The target is a U-box domain-containing protein from Bdelloidea.

Target sequence: MSSVDIQQYLICPLTLQLFNDPVTAEDGHTYERKAITEWITQHDTSPVTKKFLSINRLTPNCAIKDAVETFERQQAQRNIQSDVSIADANANG

Starting antibody Fv, with each chain numbered sequentially: VH: QVQLQQSGPRLVRPSQTLSLTCAISGDSITNFLNLWSWIRQSPSRGLEWLGRTLQVQSWINDYAVSVKSRITVNPDTSRNQFTLQLNSVTPEDTALYYCARENKIGIRGSSIIFAYWGQGTLVTVSS VL: QSALTQPASVSGSPGQSITISCTGTSSDGGRLSSVNWYQQHPDKAPKVLLYEVSKRPSGVSSRFSGSKSGNTASLTISGLQAEDQADYHCSSYPFFLLIVFGGGTKLTVL

Here is the predicted structure of the unmutated complex.
């Protein structure tokens, strides 16, 4: 299993960044707390399902938080940075 | 090598649906590091991002507020392509339409860039 | 109306420096946090010129530089050359990756 396969579950669908404070909403999806809170002030629907969503109950996702911390510790040891091949895209292809 | 090949009609009548297809080669539409967007360009409005589809755990669509009520972007994993449908078009929808791959750069505090673009399709909406 | 304001045109002579501005609104999701710049020659799709305000992809000349102050980003082209004649577009995502572009700037090299 590649690290890329694990990374998709450690990323907030609203921010596309690694979780810092992951919470699970009533739609069953996990979001960055600040992001889903701000989203609901301007929307009444889930960012993922597009159905009505209340944020009255946001449950911390400690398993994902721990997984992100473990992932970041491993990345700090390897100094891995994802890079898009921008030169290839800009090249005369 | 990643390439995006567009197809679809170049003339659409007002009130009809504009439909375009973007076929992807050299990458998979299900690659969660990439997002699949439609962008249009006109002299009066410049570049205008319309919307995207992406698969992060599940399929997600995001649409620009200006077209949200009329737009659908659909992935087709079996053909490795995605489509734009824009309903109820008017002459103001006349534009050069591009599909593009948005690329996520970095894991924390990253930006998202449009690195790969289709060839463009000039769509005229007139009677 | 673009959420990001750019001058419609800018001109300069070879060897000069020019600056193109990109200004967001301060209130309606106009957070100018990550700014990209694209260069577009006639009949071609845009190409990434700068990302994350000031970062240059491999293959982009150091003559291109970017900065941001407050809600205004700037693209500076030093040592202007004929091939720099193009349209330049800024972009940002003011609200949860909902992307906006500036209106575009036509650069003419005299």
């Amino acid at each position: 299993m590649s690290s890329v396969d694990i990374q998709q579950y450690l990323i907030c669908p609203l921010t596309l960044q690694l979780f810092n404070d992951p919470v699970t909403a009533e739609d069953g999806h996990t979001y960055e707390r600040k992001a889903i809170t701000e989203w609901i002030t301007q929307h009444d629907t889930s960012p993922v399902t597009k159905k009505f969503l209340s944020i009255n109950r946001l449950t911390p996702n400690c398993a994902i938080k721990d997984a992100v911390e473990t992932f970041e510790r491993q990345q700090a040891q390897r100094n891995i940075q994802s890079d898009v091949s921008i030169a290839d895209a800009n090249a005369n292809g | 090598q990643v390439q995006l090949q567009q197809s679809g009609p170049r003339l659409v009548r007002p009130s009809q649906t504009l439909s375009l297809t973007c076929a992807i080669s050299g990458d998979s539409i299900t690659n969660f590091l990439n997002l699949w967007s439609w962008i249009r360009q006109s002299p009066s409005r410049g570049l205008e991002w319309l919307g995207r589809t992406l698969q992060v755990q599940s399929w997600i669509n995001d649409y620009a507020v200006s077209v949200k009520s009329r737009i659908t972007v659909n992935p087709d994993t079996s053909r490795n392509q995605f489509t734009l449908q824009l309903n109820s078009v008017t002459p103001e929808d006349t534009a050069l339409y591009y599909c593009a791959r948005e690329n996520k750069i970095g894991i924390r505090g990253s930006s998202i860039i449009f690195a790969y673009w289709g060839q463009g399709t000039l769509v005229t909406v007139s009677s | 109306q673009s959420a990001l304001t750019q001058p419609a045109s800018v001109s300069g002579s070879p060897g000069q420096s020019i600056t193109i501005s990109c200004t967001g609104t301060s209130s309606d999701g106009g957070r100018l946090s990550s700014v990209n710049w694209y260069q577009q020659h006639p009949d071609k799709a845009p190409k990434v010129l700068l990302y994350e305000v000031s970062k240059r992809p491999s293959g982009v000349s150091s003559r291109f530089s970017g900065s941001k102050s407050g809600n205004t980003a700037s693209l500076t082209i030093s040592g202007l050359q004929a091939e720099d004649q193009a349209d330049y577009h800024c972009s940002s995502y003011p609200f949860f990756l909902l992307i906006v572009f500036g209106g575009g700037t036509k650069l003419t090299v005299l």

All structures and binding effects here are computed, not measured.

## Step 1: CDR-H2 and H3

The mutant with heavy-chain I to L at position 60 and S to I at position 110 should bind about as well as the starting design. Neither design docks convincingly, so there are no reliable contacts to interpret, and both mutations are dropped.

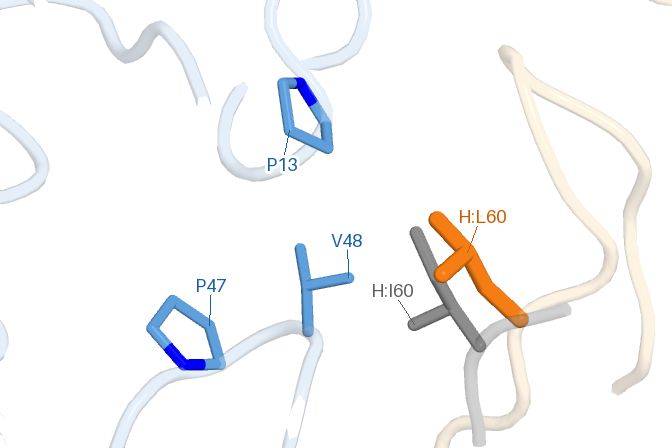
Heavy-chain I to L at position 60 near target P13, P47 and V48, with the old side chain gray, the new one orange and target residues blue. These views use one predicted model apiece and draw its polar contacts as dashes; the text follows the consensus of the predictions, so the two can differ.

## Step 2: CDR-H2

The predicted outcome of heavy-chain L to I at position 54 and S to Y at position 58 is a gain in binding. A defined complex emerges, with I54 against target L16 and Y58 against target H29 and V48. The ring plausibly covers surface that serine cannot reach, though either mutation could be responsible. This becomes the best design so far.

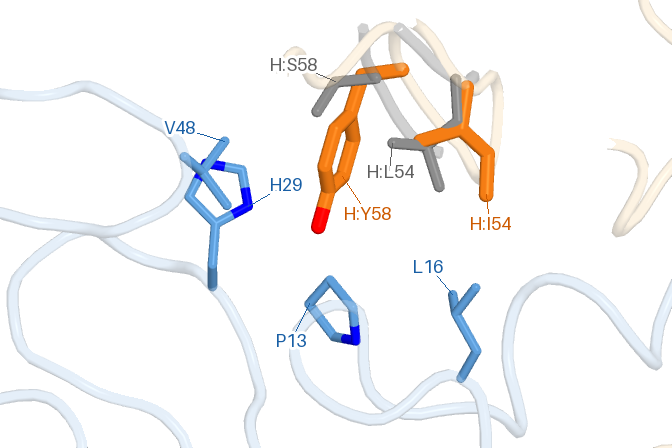
Heavy-chain L to I at position 54 and S to Y at position 58, with target L16, H29 and V48.

## Step 3: CDR-H2

The sequence containing heavy-chain V to T at position 56 and Y to Q at position 58 is predicted to bind more loosely. V56 had rested on target Q8 and I11, and Y58 on target H29 and V48. The placement now becomes uncertain, perhaps because both replacements give up nonpolar surface. Neither is kept.

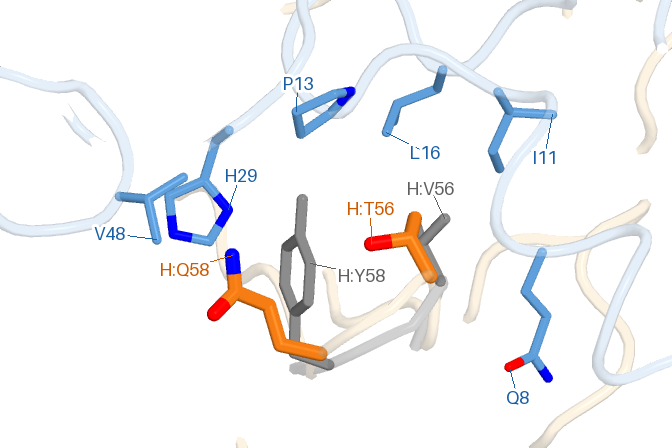
Heavy-chain V to T at position 56 and Y to Q at position 58, with target Q8, I11, H29 and V48.

## Step 4: CDR-H1 and L2

Heavy-chain F to M at position 32 with light-chain S to Y at position 58 is worth a look, because it impairs predicted binding. M32 still meets target Q7, Q8 and I11, and the tyrosine sits more fully against target A87. Despite new hydrogen bonds to target S82 and S85, CDR-L3 loses contact with target T15, W39 and H43, which may matter more. The pair is discarded.

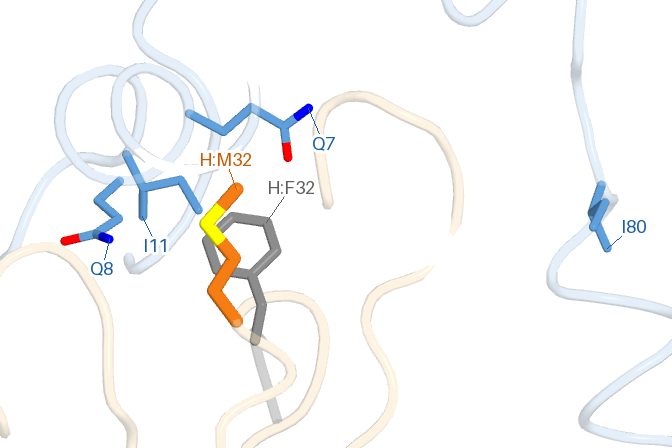
Heavy-chain F to M at position 32, with target Q7, Q8 and I11.

## Step 5: CDR-H3

The mutant with heavy-chain I to L at position 107 and A to D at position 115 should bind much as the best design so far does. In a shifted complex, L107 retains target L18 and F71 and adds a backbone hydrogen bond to L18, while D115 has no stable partner. Light-chain F96 leaves target T15, so gains and losses may cancel. Neither mutation is adopted.

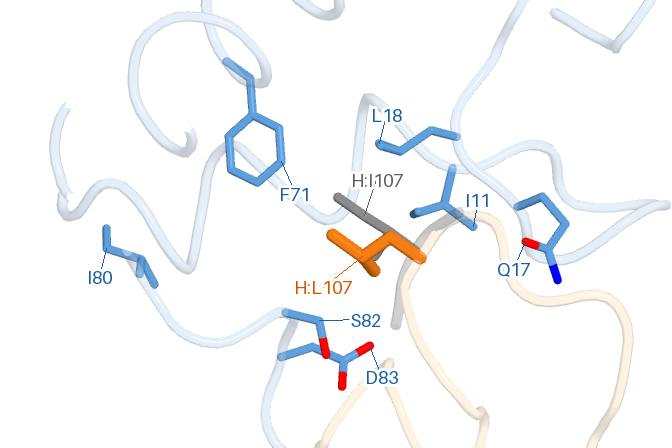
Heavy-chain I to L at position 107, with target L18 and F71.

## Step 6: CDR-H3 and L3

The expected outcome of heavy-chain S to P at position 110 and I to Y at position 113, plus light-chain F to Y at position 96, is a gain in binding. Y96 gives up target W39 but hydrogen-bonds to target E38, a natural partner for its hydroxyl. P110 only grazes target Q17, and Y113 loses the contact with target I86. The new bond is an attractive explanation, but the binder also moves and no mutation is isolated. All three carry forward.

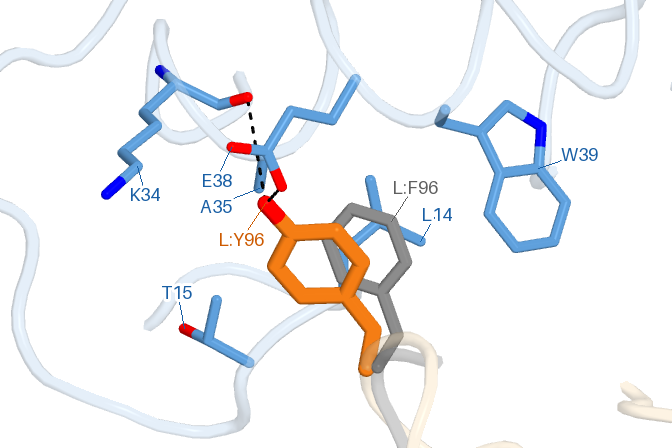
Light-chain F to Y at position 96, with target L14, E38 and W39.

## Step 7: CDR-H2 and L3

The sequence containing heavy-chain I to L at position 54 and light-chain Y to F at position 96 is modelled to bind more loosely. L54 still touches target L16, but F96 cannot hydrogen-bond to target E38, and heavy-chain contacts with target Q7, V48 and F71 slip. This fits a useful hydroxyl without proving it. I54 and Y96 stay.

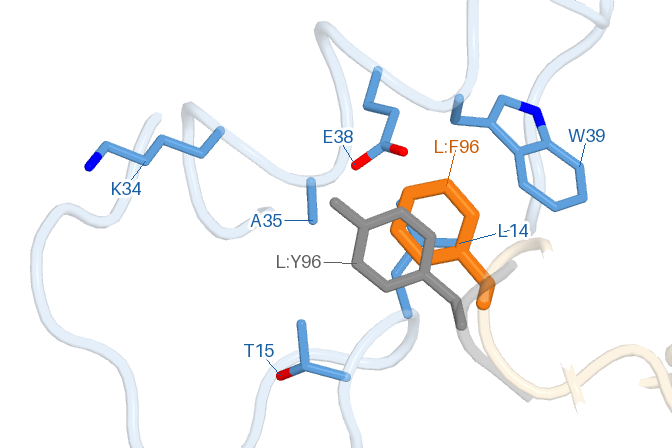
Light-chain Y to F at position 96, with target T15, E38 and W39.

## Step 8: CDR-H3

Heavy-chain K to E at position 104 with G to L at position 109 deserves attention, because it weakens predicted binding. L109 settles against target Q17, but E104 loses lysine's packing and backbone hydrogen bond at target L16. A likely reason is that glutamate cannot donate to a backbone carbonyl. Both are dropped.

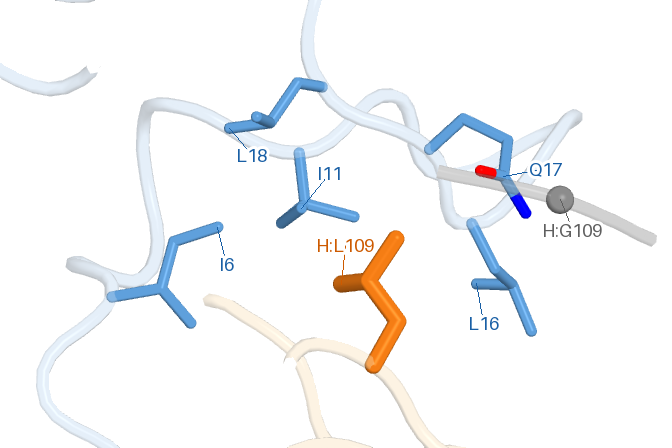
Heavy-chain G to L at position 109 near target Q17, with the old binder overlaid on the new pose.

## Step 9: CDR-H3 and L3

The mutant with heavy-chain G to L at position 109 and light-chain F to Y at position 95 should bind far less avidly than the best design so far. F95 had nestled against target E38, W39, Q42 and H43, and now no credible complex forms. That patch may not accommodate a hydroxyl, or CDR-H3 may need glycine's flexibility. Neither is kept.

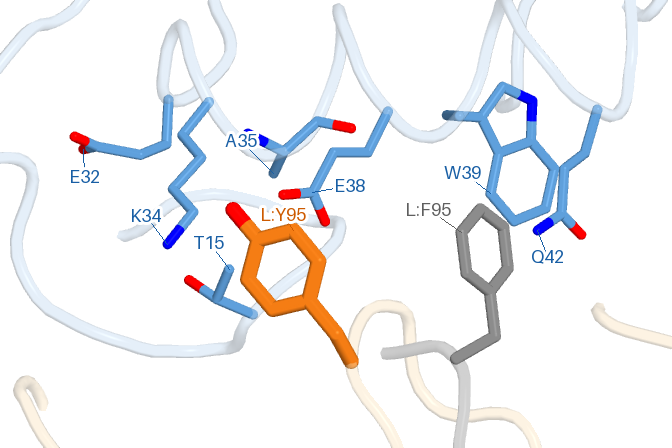
Light-chain F to Y at position 95 near target E38, W39 and Q42, overlaid on the earlier pose.

## Step 10: CDR-H1 and H3

The computed outcome of heavy-chain L to E at position 35 and G to Y at position 109 is a large loss of binding. The docking becomes unreliable. L35 had covered target L16, where a charge is probably costly, and tyrosine may crowd the loop near target Q17. The pair is discarded.

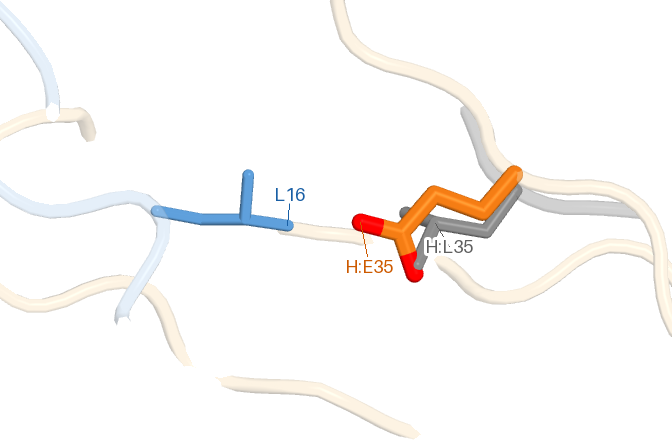
Heavy-chain L to E at position 35 near target L16, overlaid on the earlier pose.

## Step 11: CDR-H1 and H3

The sequence containing heavy-chain F to S at position 32 and K to W at position 104 is predicted to bind far more loosely. No clear binding mode remains. Serine is probably too small to span target V4, Q7, Q8 and I11 as F32 does, and tryptophan may not fit lysine's place at target L16. Both are dropped.

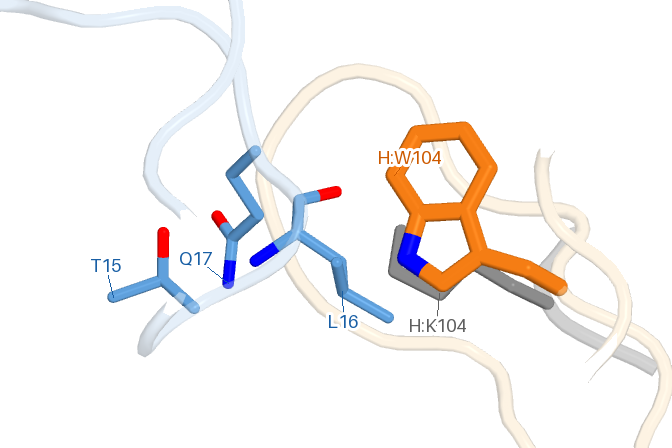
Heavy-chain K to W at position 104 near target L16, overlaid on the earlier pose.

## Step 12: CDR-H2 and H3

Heavy-chain Q to S at position 57 with I to L at position 107 is worth a look, because it improves predicted binding. S57 retains target Q8 and Y9, and L107 retains target Q7, L18 and F71 but leaves I11. Nearby, heavy-chain R108 gains hydrogen bonds to target L18 and N20, and heavy-chain G109 to target Q17, suggesting a better-seated loop. L107 brings no net gain in step 5, so context or S57 may matter. Both carry forward.

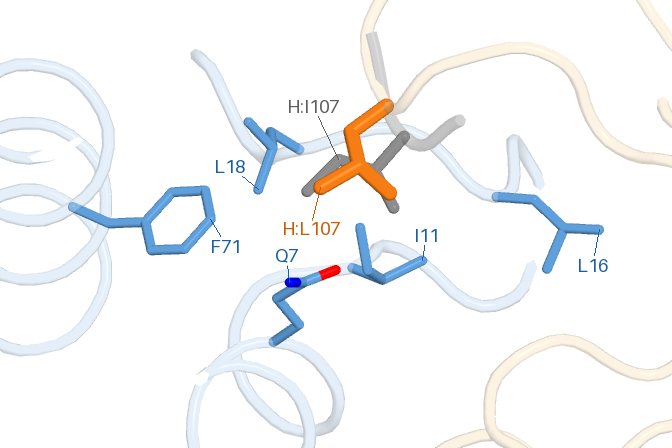
Heavy-chain I to L at position 107, with target Q7, I11, L18 and F71.

## Step 13: CDR-H2 and H3

The mutant with heavy-chain Y to R at position 58 and R to S at position 108 should bind far less avidly. It has no dependable placement. Serine cannot reproduce R108's salt bridge to target E72, and arginine probably substitutes poorly for the ring on target H29 and V48. Neither is kept.

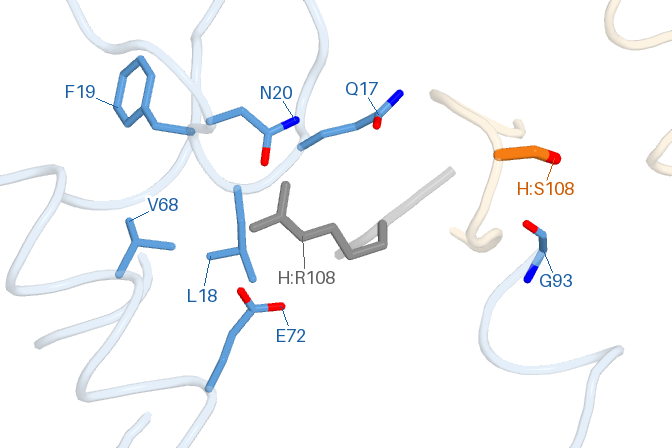
Heavy-chain R to S at position 108 near target L18, N20 and E72, overlaid on the earlier pose.

## Step 14: CDR-H2 and L3

The predicted outcome of heavy-chain S to I at position 57 and light-chain Y to V at position 96 is a large loss of binding. I57 keeps target Q8 and Y9 as the binder shifts, but V96 merely brushes target L14 and loses T15, A35 and E38. Valine's short reach seems the likelier cause. Both are dropped.

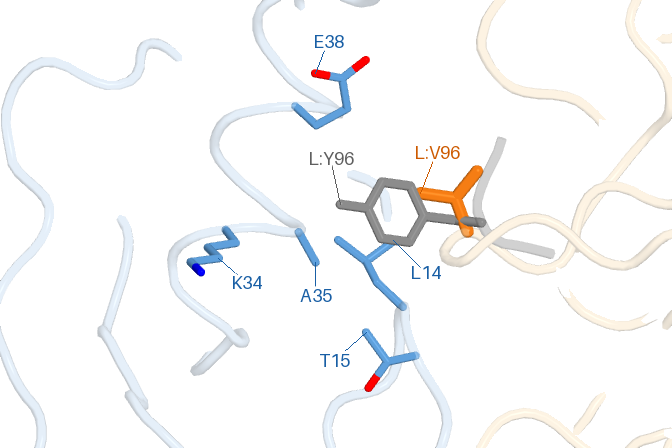
Light-chain Y to V at position 96, with target L14, A35 and E38.

## Step 15: CDR-H1 and L3

The sequence containing heavy-chain N to D at position 34 and light-chain F to Y at position 95 is expected to bind far more loosely. Position 34 has no consistent contact either way, while the binder moves and Y95 leaves the patch around target W39. As in step 9, the hydroxyl is suspect, though the new charge could act indirectly. The pair is discarded.

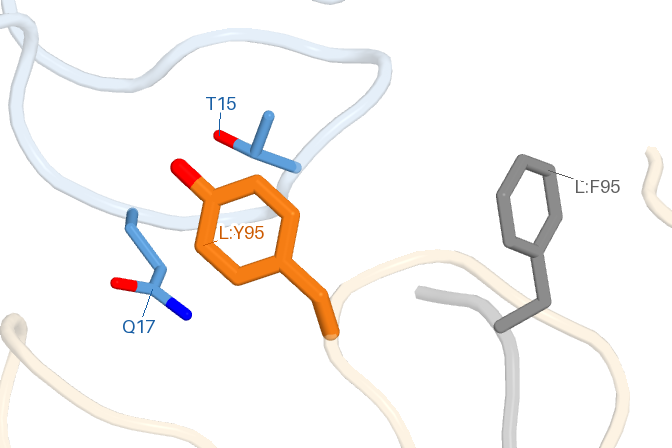
Light-chain F to Y at position 95 with target T15 and Q17, the old binder overlaid on the new pose.

## Step 16: CDR-H1, H3 and L3

Combining heavy-chain L to G at position 33 and L to F at position 107 with light-chain Y to F at position 96 is instructive, because it impairs predicted binding. F107 preserves leucine's contacts, and G33 gives up only a marginal touch on target L16. F96 loses target T15 and the hydrogen bond to target E38, again suggesting that the hydroxyl helps. None is kept.

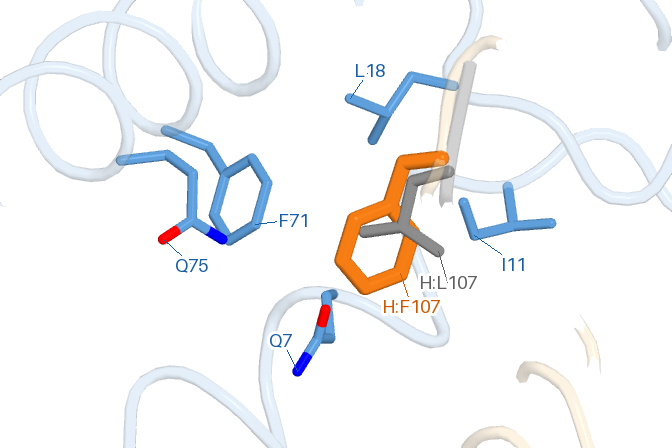
Heavy-chain L to F at position 107, with target Q7, L18 and F71.

## What the predictions favor

The best design overall comes from step 12: VH: QVQLQQSGPRLVRPSQTLSLTCAISGDSITNFLNLWSWIRQSPSRGLEWLGRTIQVSYWINDYAVSVKSRITVNPDTSRNQFTLQLNSVTPEDTALYYCARENKIGLRGPSIYFAYWGQGTLVTVSS VL: QSALTQPASVSGSPGQSITISCTGTSSDGGRLSSVNWYQQHPDKAPKVLLYEVSKRPSGVSSRFSGSKSGNTASLTISGLQAEDQADYHCSSYPFYLLIVFGGGTKLTVL

It carries heavy-chain I54, S57, Y58, L107, P110 and Y113, plus light-chain Y96. It is predicted to bind far better than the start, with moderate confidence in the interface.

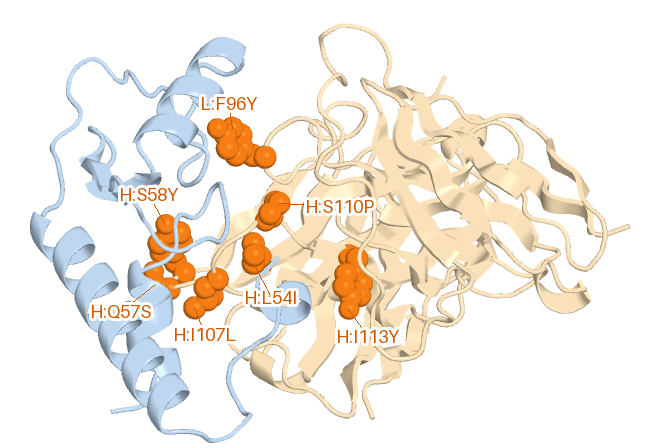
The final complex, with the target pale blue, the binder pale orange and side chains that differ from the start as orange spheres.

Every step changes several residues, so individual preferences are inferences. On the heavy chain, the predictions favor nonpolar L35 and I54 around target L16, with K104 donating a hydrogen bond to its backbone. They favor aromatic F32 by target V4 and I11, and Y58 on target H29 and V48. In CDR-H3, they favor a hydrophobic residue at 107 against target L18 and F71, arginine at 108 for target N20 and E72, and glycine at 109.

On the light chain, they favor phenylalanine at 95 against target W39 and H43, and tyrosine at 96 to hydrogen-bond with target E38. They argue against interchanging those ring types, shrinking the contacting aromatics, placing acids beside target L16, or adding bulk at heavy-chain position 109.